Interviewer: The target is the transcriptional regulator MraZ from Algimonas.

Target sequence: MFLSTSTNTIDAKGRTSVPSAFRDTVGDDAAIFVWPSMRGEFLEGGGKALMESIQCEIFDRVSDGSLSPEQAEAQQVMLLGEARRLGYDKTGRFVLPEAFRDHAALTDAATFVGLGNRFQIWNPAAHENRKAEMRERVKNTPLVMGIVRPS

Starting minibinder sequence: SEREERKARLEEILRIFEQFLEEASPETKEKVRKLAQDPEFKKAVEEMKKGKKVNIRERFGLTEEDLKGVAALFAVGQLKIELAKL

Designer: All structures and binding outcomes here are computational estimates, and none has been measured.

Interviewer: What does the binder mutation L79→I do?

Designer: Predicted affinity rises sharply, and this variant becomes the parent. Both side chains reach from helix 5 to target L80, so isoleucine's branching may simply fit better. Binder I13 also gains contact with target L80, and binder I16 with target M51.

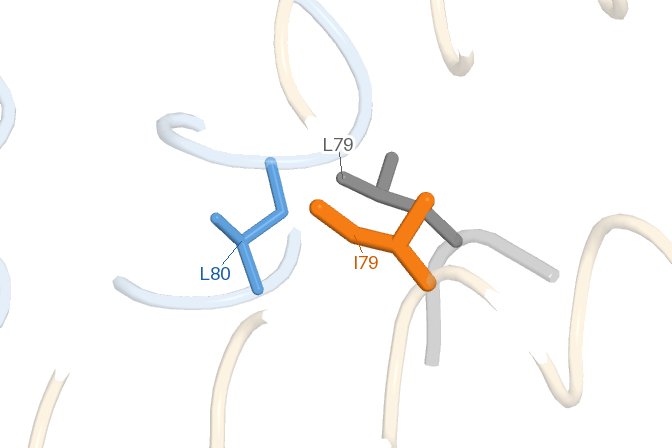
L79→I beside target L80, with the old side chain gray, the new one orange and the target blue. Throughout, dashed lines are the polar contacts of just the one model drawn; only those that persist from model to model count as bonds in the text.

Interviewer: What about I13→M with I16→L, in helix 1?

Designer: Predicted binding is improved, and both carry forward. Position 13 trades target M51 for F33 while keeping L80 and A83, and position 16 still meets target F33 and M51. Binder R9 gains a hydrogen bond to the target's G81 backbone and is no longer near its positive R84. Flexible methionine may suit this hydrophobic patch, though neither mutation can be credited alone.

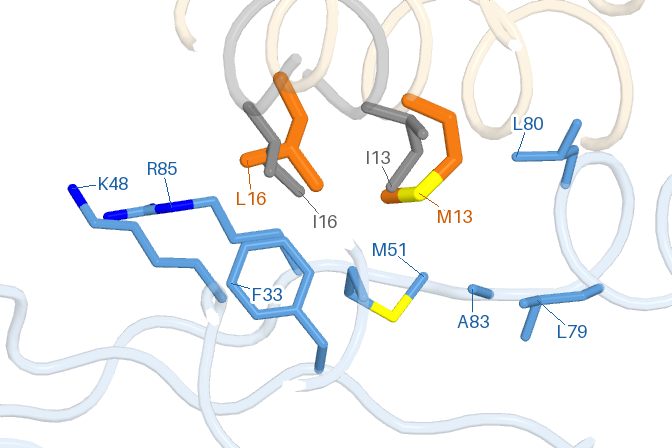
I13→M and I16→L among target F33, M51, L80 and A83.

Interviewer: And K53→P, in the binder's loop?

Designer: Predicted binding is essentially unchanged, so the parent stays. Lysine touches target D64 and G65, whereas proline reaches only G65, suggesting that the D64 contact matters little.

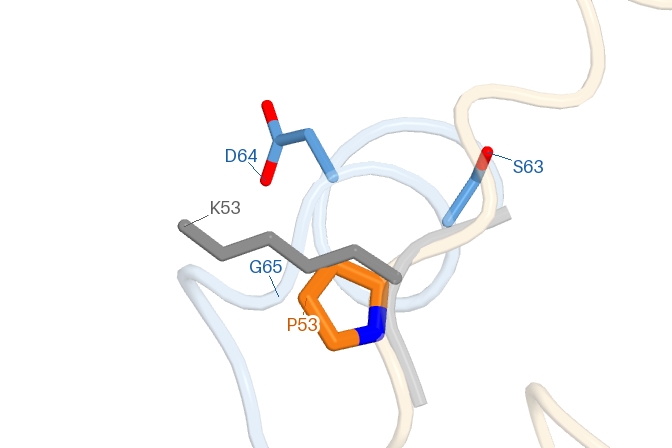
K53→P near target S63, D64 and G65.

Interviewer: How does V54→Q with A72→S fare?

Designer: It is superior by the score and becomes the parent. Loop position 54 keeps its backbone pairing with target S63, losing another hydrogen bond to it, while binder N55 gains hydrogen bonds there and binder I56 settles against it. In helix 5, serine grazes target E52, where alanine has no lasting contact. A better seated loop may be responsible, but the mutations' effects aren't separated.

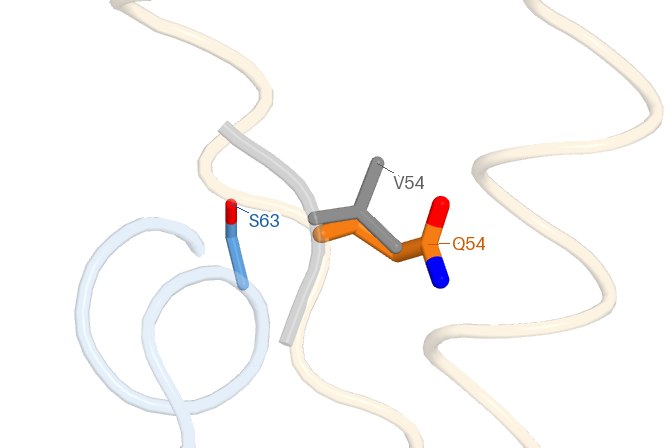
V54→Q beside target S63.

Interviewer: What happens with Q54→T and A75→I?

Designer: Predicted affinity falls steeply, and neither is kept. Threonine adds hydrogen bonds to target S63. In helix 5, alanine touches only target Q55, while isoleucine also reaches Q76 and L80, and binder Q78 loses its contact with target L80. Crowding at position 75 is plausible, though threonine could share the blame.

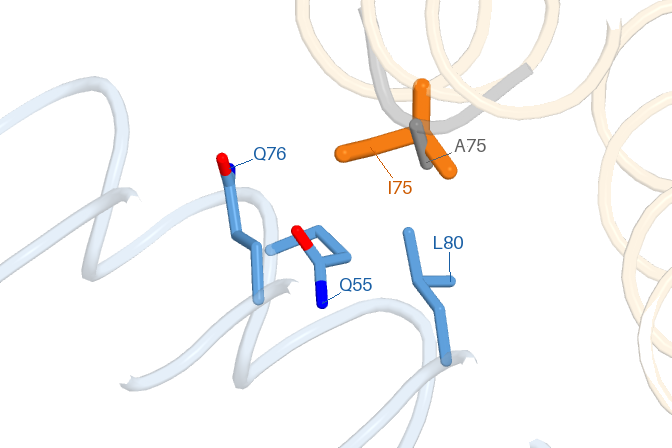
A75→I among target Q55, Q76 and L80.

Interviewer: And F20→L, in helix 1?

Designer: It is about level by the score and isn't adopted. Leucine keeps phenylalanine's contact with target E52 but loses K48. New salt bridges, from binder E12 to target R84 and binder E23 to target K48, may compensate.

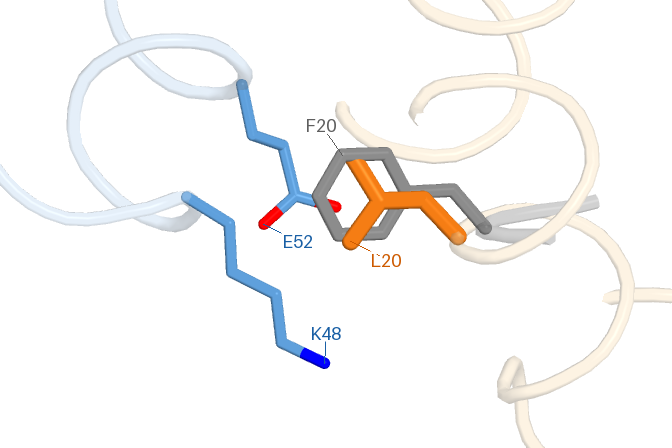
F20→L beside target K48 and E52.

Interviewer: What does Q54→R do?

Designer: Predicted affinity holds steady, so glutamine stays. Both residues bond to target S63 backbone to backbone, which probably explains why this exchange of side chains matters little.

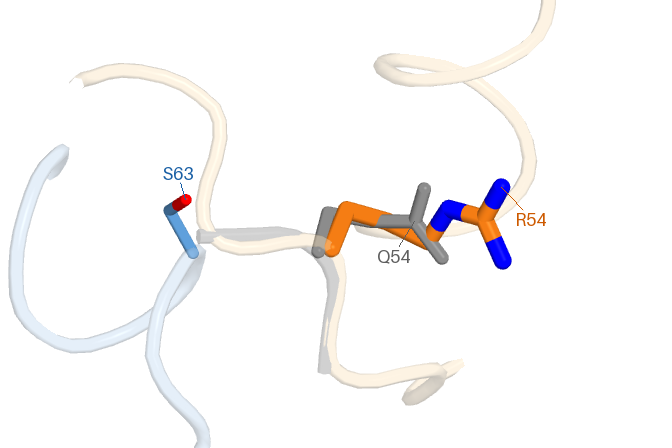
Q54→R next to target S63.

Interviewer: How about L16→M with F17→Y?

Designer: Predicted binding is reduced, and the parent stands. Methionine keeps target F33 and M51 but loses K48. Tyrosine retains phenylalanine's contacts with target M51, Q55 and L80, adding hydrogen bonds to Q55 and the M51 backbone. Burying a hydroxyl may cost more than those bonds repay, although either helix 1 mutation could be responsible.

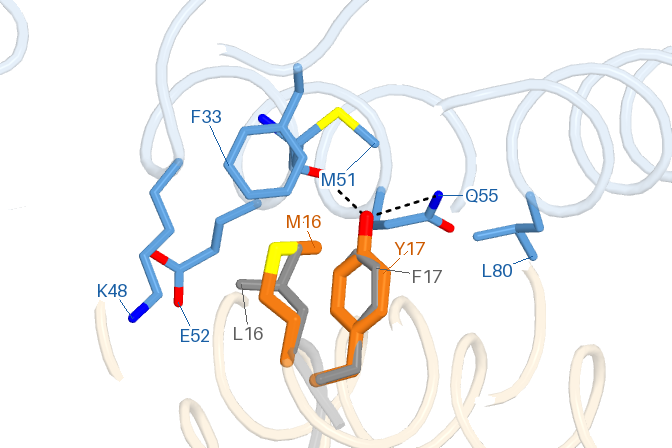
L16→M and F17→Y near target F33, K48, M51, Q55 and L80.

Interviewer: And E12→A with M13→F?

Designer: This variant is far inferior by the score and is dropped. Alanine still touches target R85 but loses glutamate's hydrogen bond to its backbone. Phenylalanine adds target M51 to methionine's contacts, while binder F17 loses that same residue. The rigid ring may displace its neighbor, and the missing bond may also count.

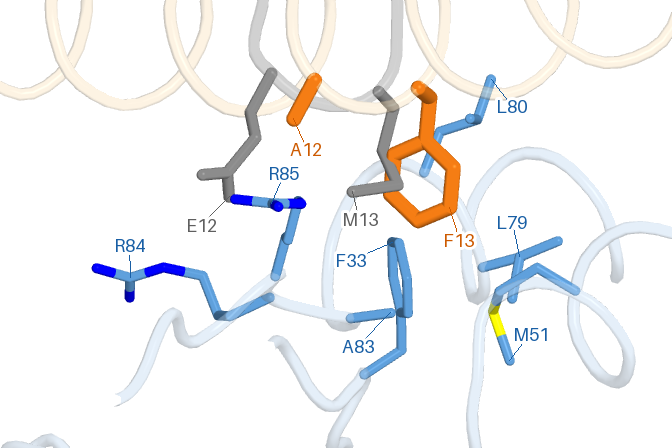
E12→A and M13→F near target F33, M51, L80, A83 and R85.

Interviewer: What comes of F74→Q, in helix 5?

Designer: Predicted binding hardly moves, so phenylalanine remains. Glutamine still lies against target F59 and adds a hydrogen bond to target Q76, while binder Q78 loses target L80. An aromatic ring seems dispensable here.

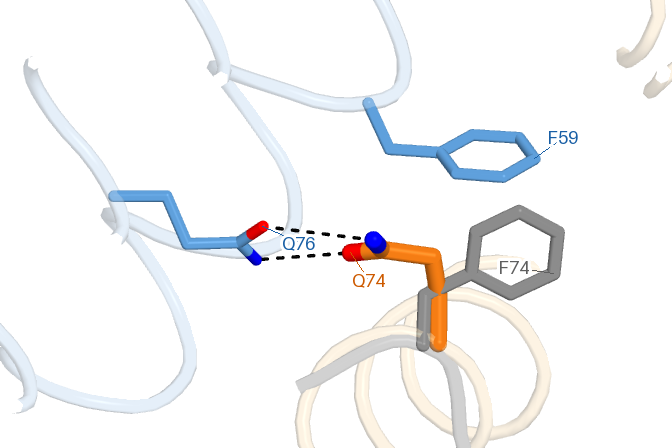
F74→Q with target F59 and Q76.

Interviewer: Suppose F20→L comes with K53→Q?

Designer: The variant roughly ties with the parent by the score and isn't kept. Leucine again gives up target K48 as the same salt bridges appear, and glutamine touches target D64 just as lysine does.

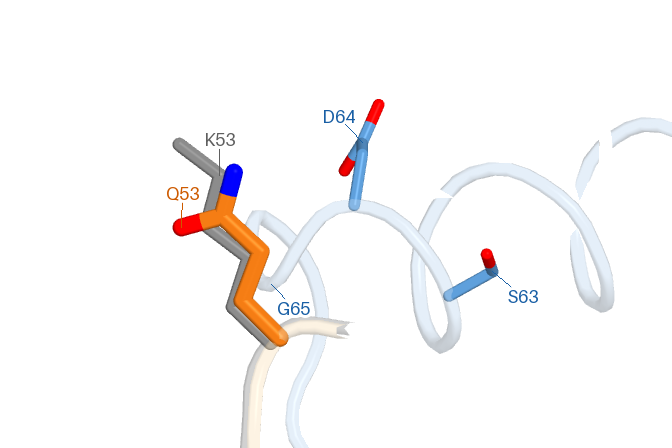
K53→Q near target S63, D64 and G65.

Interviewer: What about E12→Q?

Designer: Predicted affinity is about the same, and glutamate stays. Glutamine preserves both the contact with target R85 and the hydrogen bond to its backbone, so the negative charge appears unnecessary.

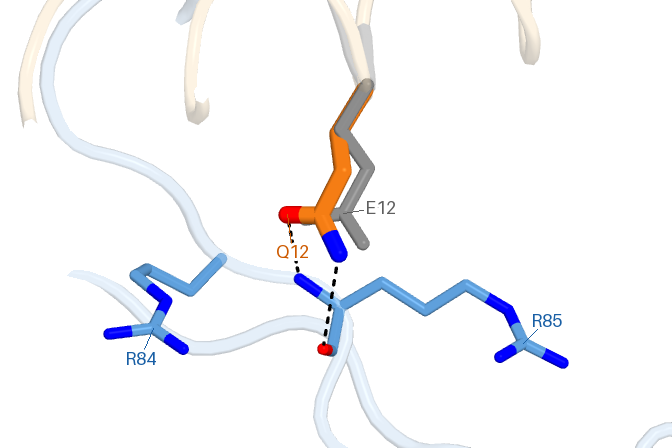
E12→Q beside target R84 and R85.

Interviewer: And R9→A with L10→F, in helix 1?

Designer: Predicted binding is effectively unchanged, and neither carries forward. Alanine touches target G81 and E82 but lacks arginine's hydrogen bond to G81 and contact with R84. Position 10 keeps target G81 and adds L80, possibly offsetting those losses.

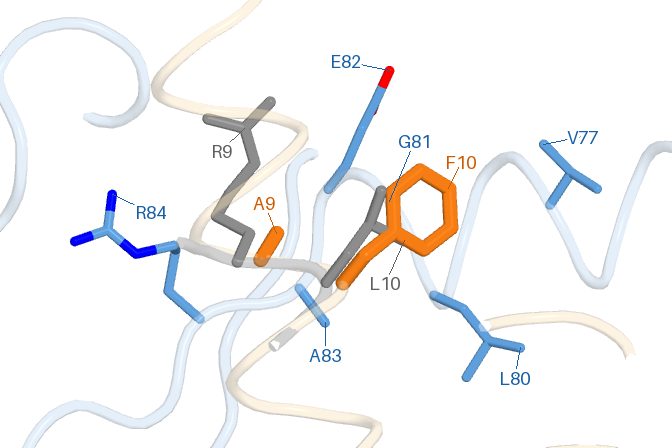
R9→A and L10→F near target L80, G81, E82 and R84.

Interviewer: How does R57→H with L67→I compare?

Designer: Predicted affinity falls, so both are discarded. In helix 4, histidine replaces arginine's salt bridge to target D60 with a hydrogen bond and close contact. In helix 5, isoleucine keeps target C56 and F59 but loses D60. Binder N55 also loses a hydrogen bond to target S63. A looser hold around that aspartate may explain the result, without singling out either mutation.

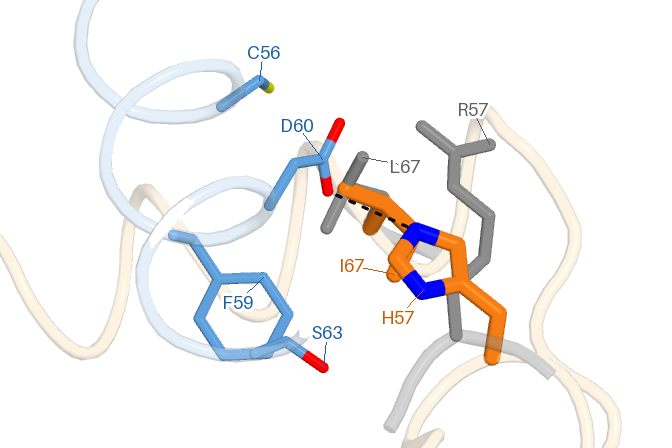
R57→H and L67→I near target C56, F59, D60 and S63.

Interviewer: What if F20→L is paired with F74→L?

Designer: The score shows no real change, and the parent remains. Position 20 again loses target K48 as the salt bridges form, and leucine at 74 keeps target F59. Some binder contacts with target S63 and D60 disappear without an evident net cost.

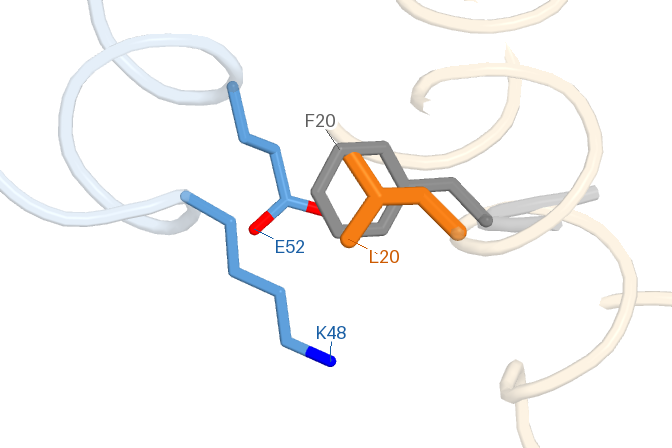
F20→L alongside target K48 and E52.

Interviewer: And R6→G with I79→V?

Designer: That pair is inferior by the score and is set aside. Glycine removes arginine's salt bridge to target E82 and may loosen helix 1. Valine still meets target L80, with less hydrophobic surface than isoleucine. Either change could account for the decline.

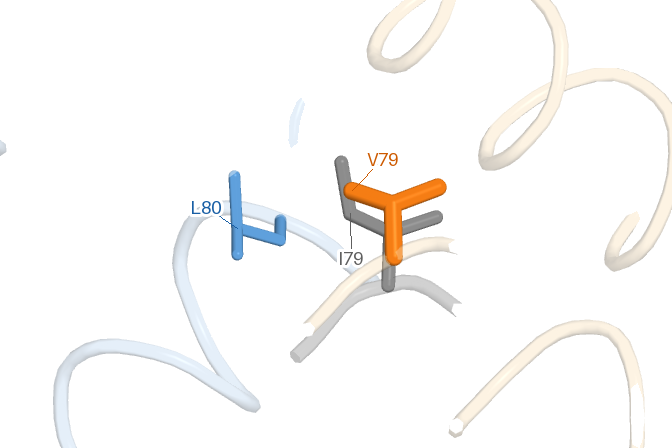
I79→V beside target L80.

Interviewer: What does S72→N do?

Designer: Predicted binding is practically unchanged, so serine stays. Asparagine turns a glancing touch on target E52 into closer contact and a hydrogen bond, which perhaps only replaces bonds to water.

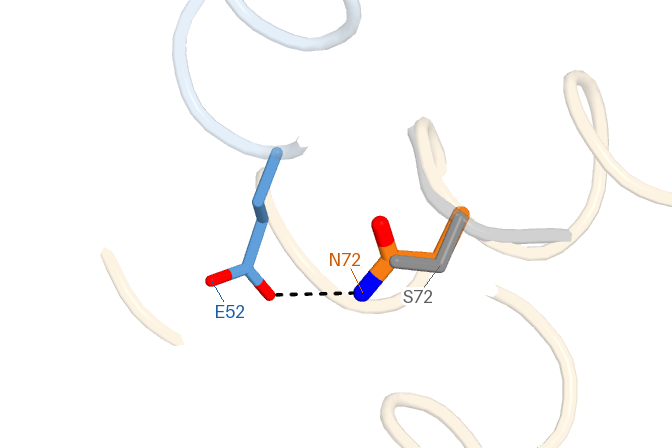
S72→N next to target E52.

Interviewer: Which design is best overall?

Designer: The parent carrying I13→M, I16→L, V54→Q, A72→S and L79→I. Its predicted binding is greatly improved over the start, and its interface is modelled with confidence.

Final sequence: SEREERKARLEEMLRLFEQFLEEASPETKEKVRKLAQDPEFKKAVEEMKKGKKQNIRERFGLTEEDLKGVASLFAVGQIKIELAKL

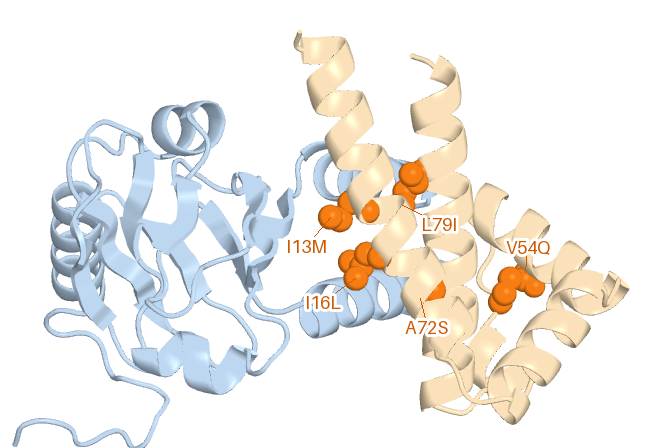
The final complex, with the target pale blue, the binder pale orange and the mutated side chains as orange spheres.

Interviewer: What does this target want from a binder?

Designer: The predictions favor closely fitted hydrophobic side chains against target F33, M51 and L80, supplied by binder M13, L16, F17 and I79. Isoleucine at 79 is the only gain traced to a single mutation. Binder M48, L67 and F74 cover target F59, while the backbone of binder residues 54 to 56 holds target S63.

They also favor keeping arginines at binder positions 6 and 57, opposite target E82 and D60, and a hydrogen-bonding side chain at 12, although the losses behind that advice come from paired mutations. With the same caution, avoid extra bulk at binder position 75, a ring at 13, a hydroxyl on the ring at 17 and a smaller side chain at 79. Binder positions 20, 53, 72 and 74 tolerate the alternatives tried, and extra hydrogen bonds alone do not reliably raise predicted affinity.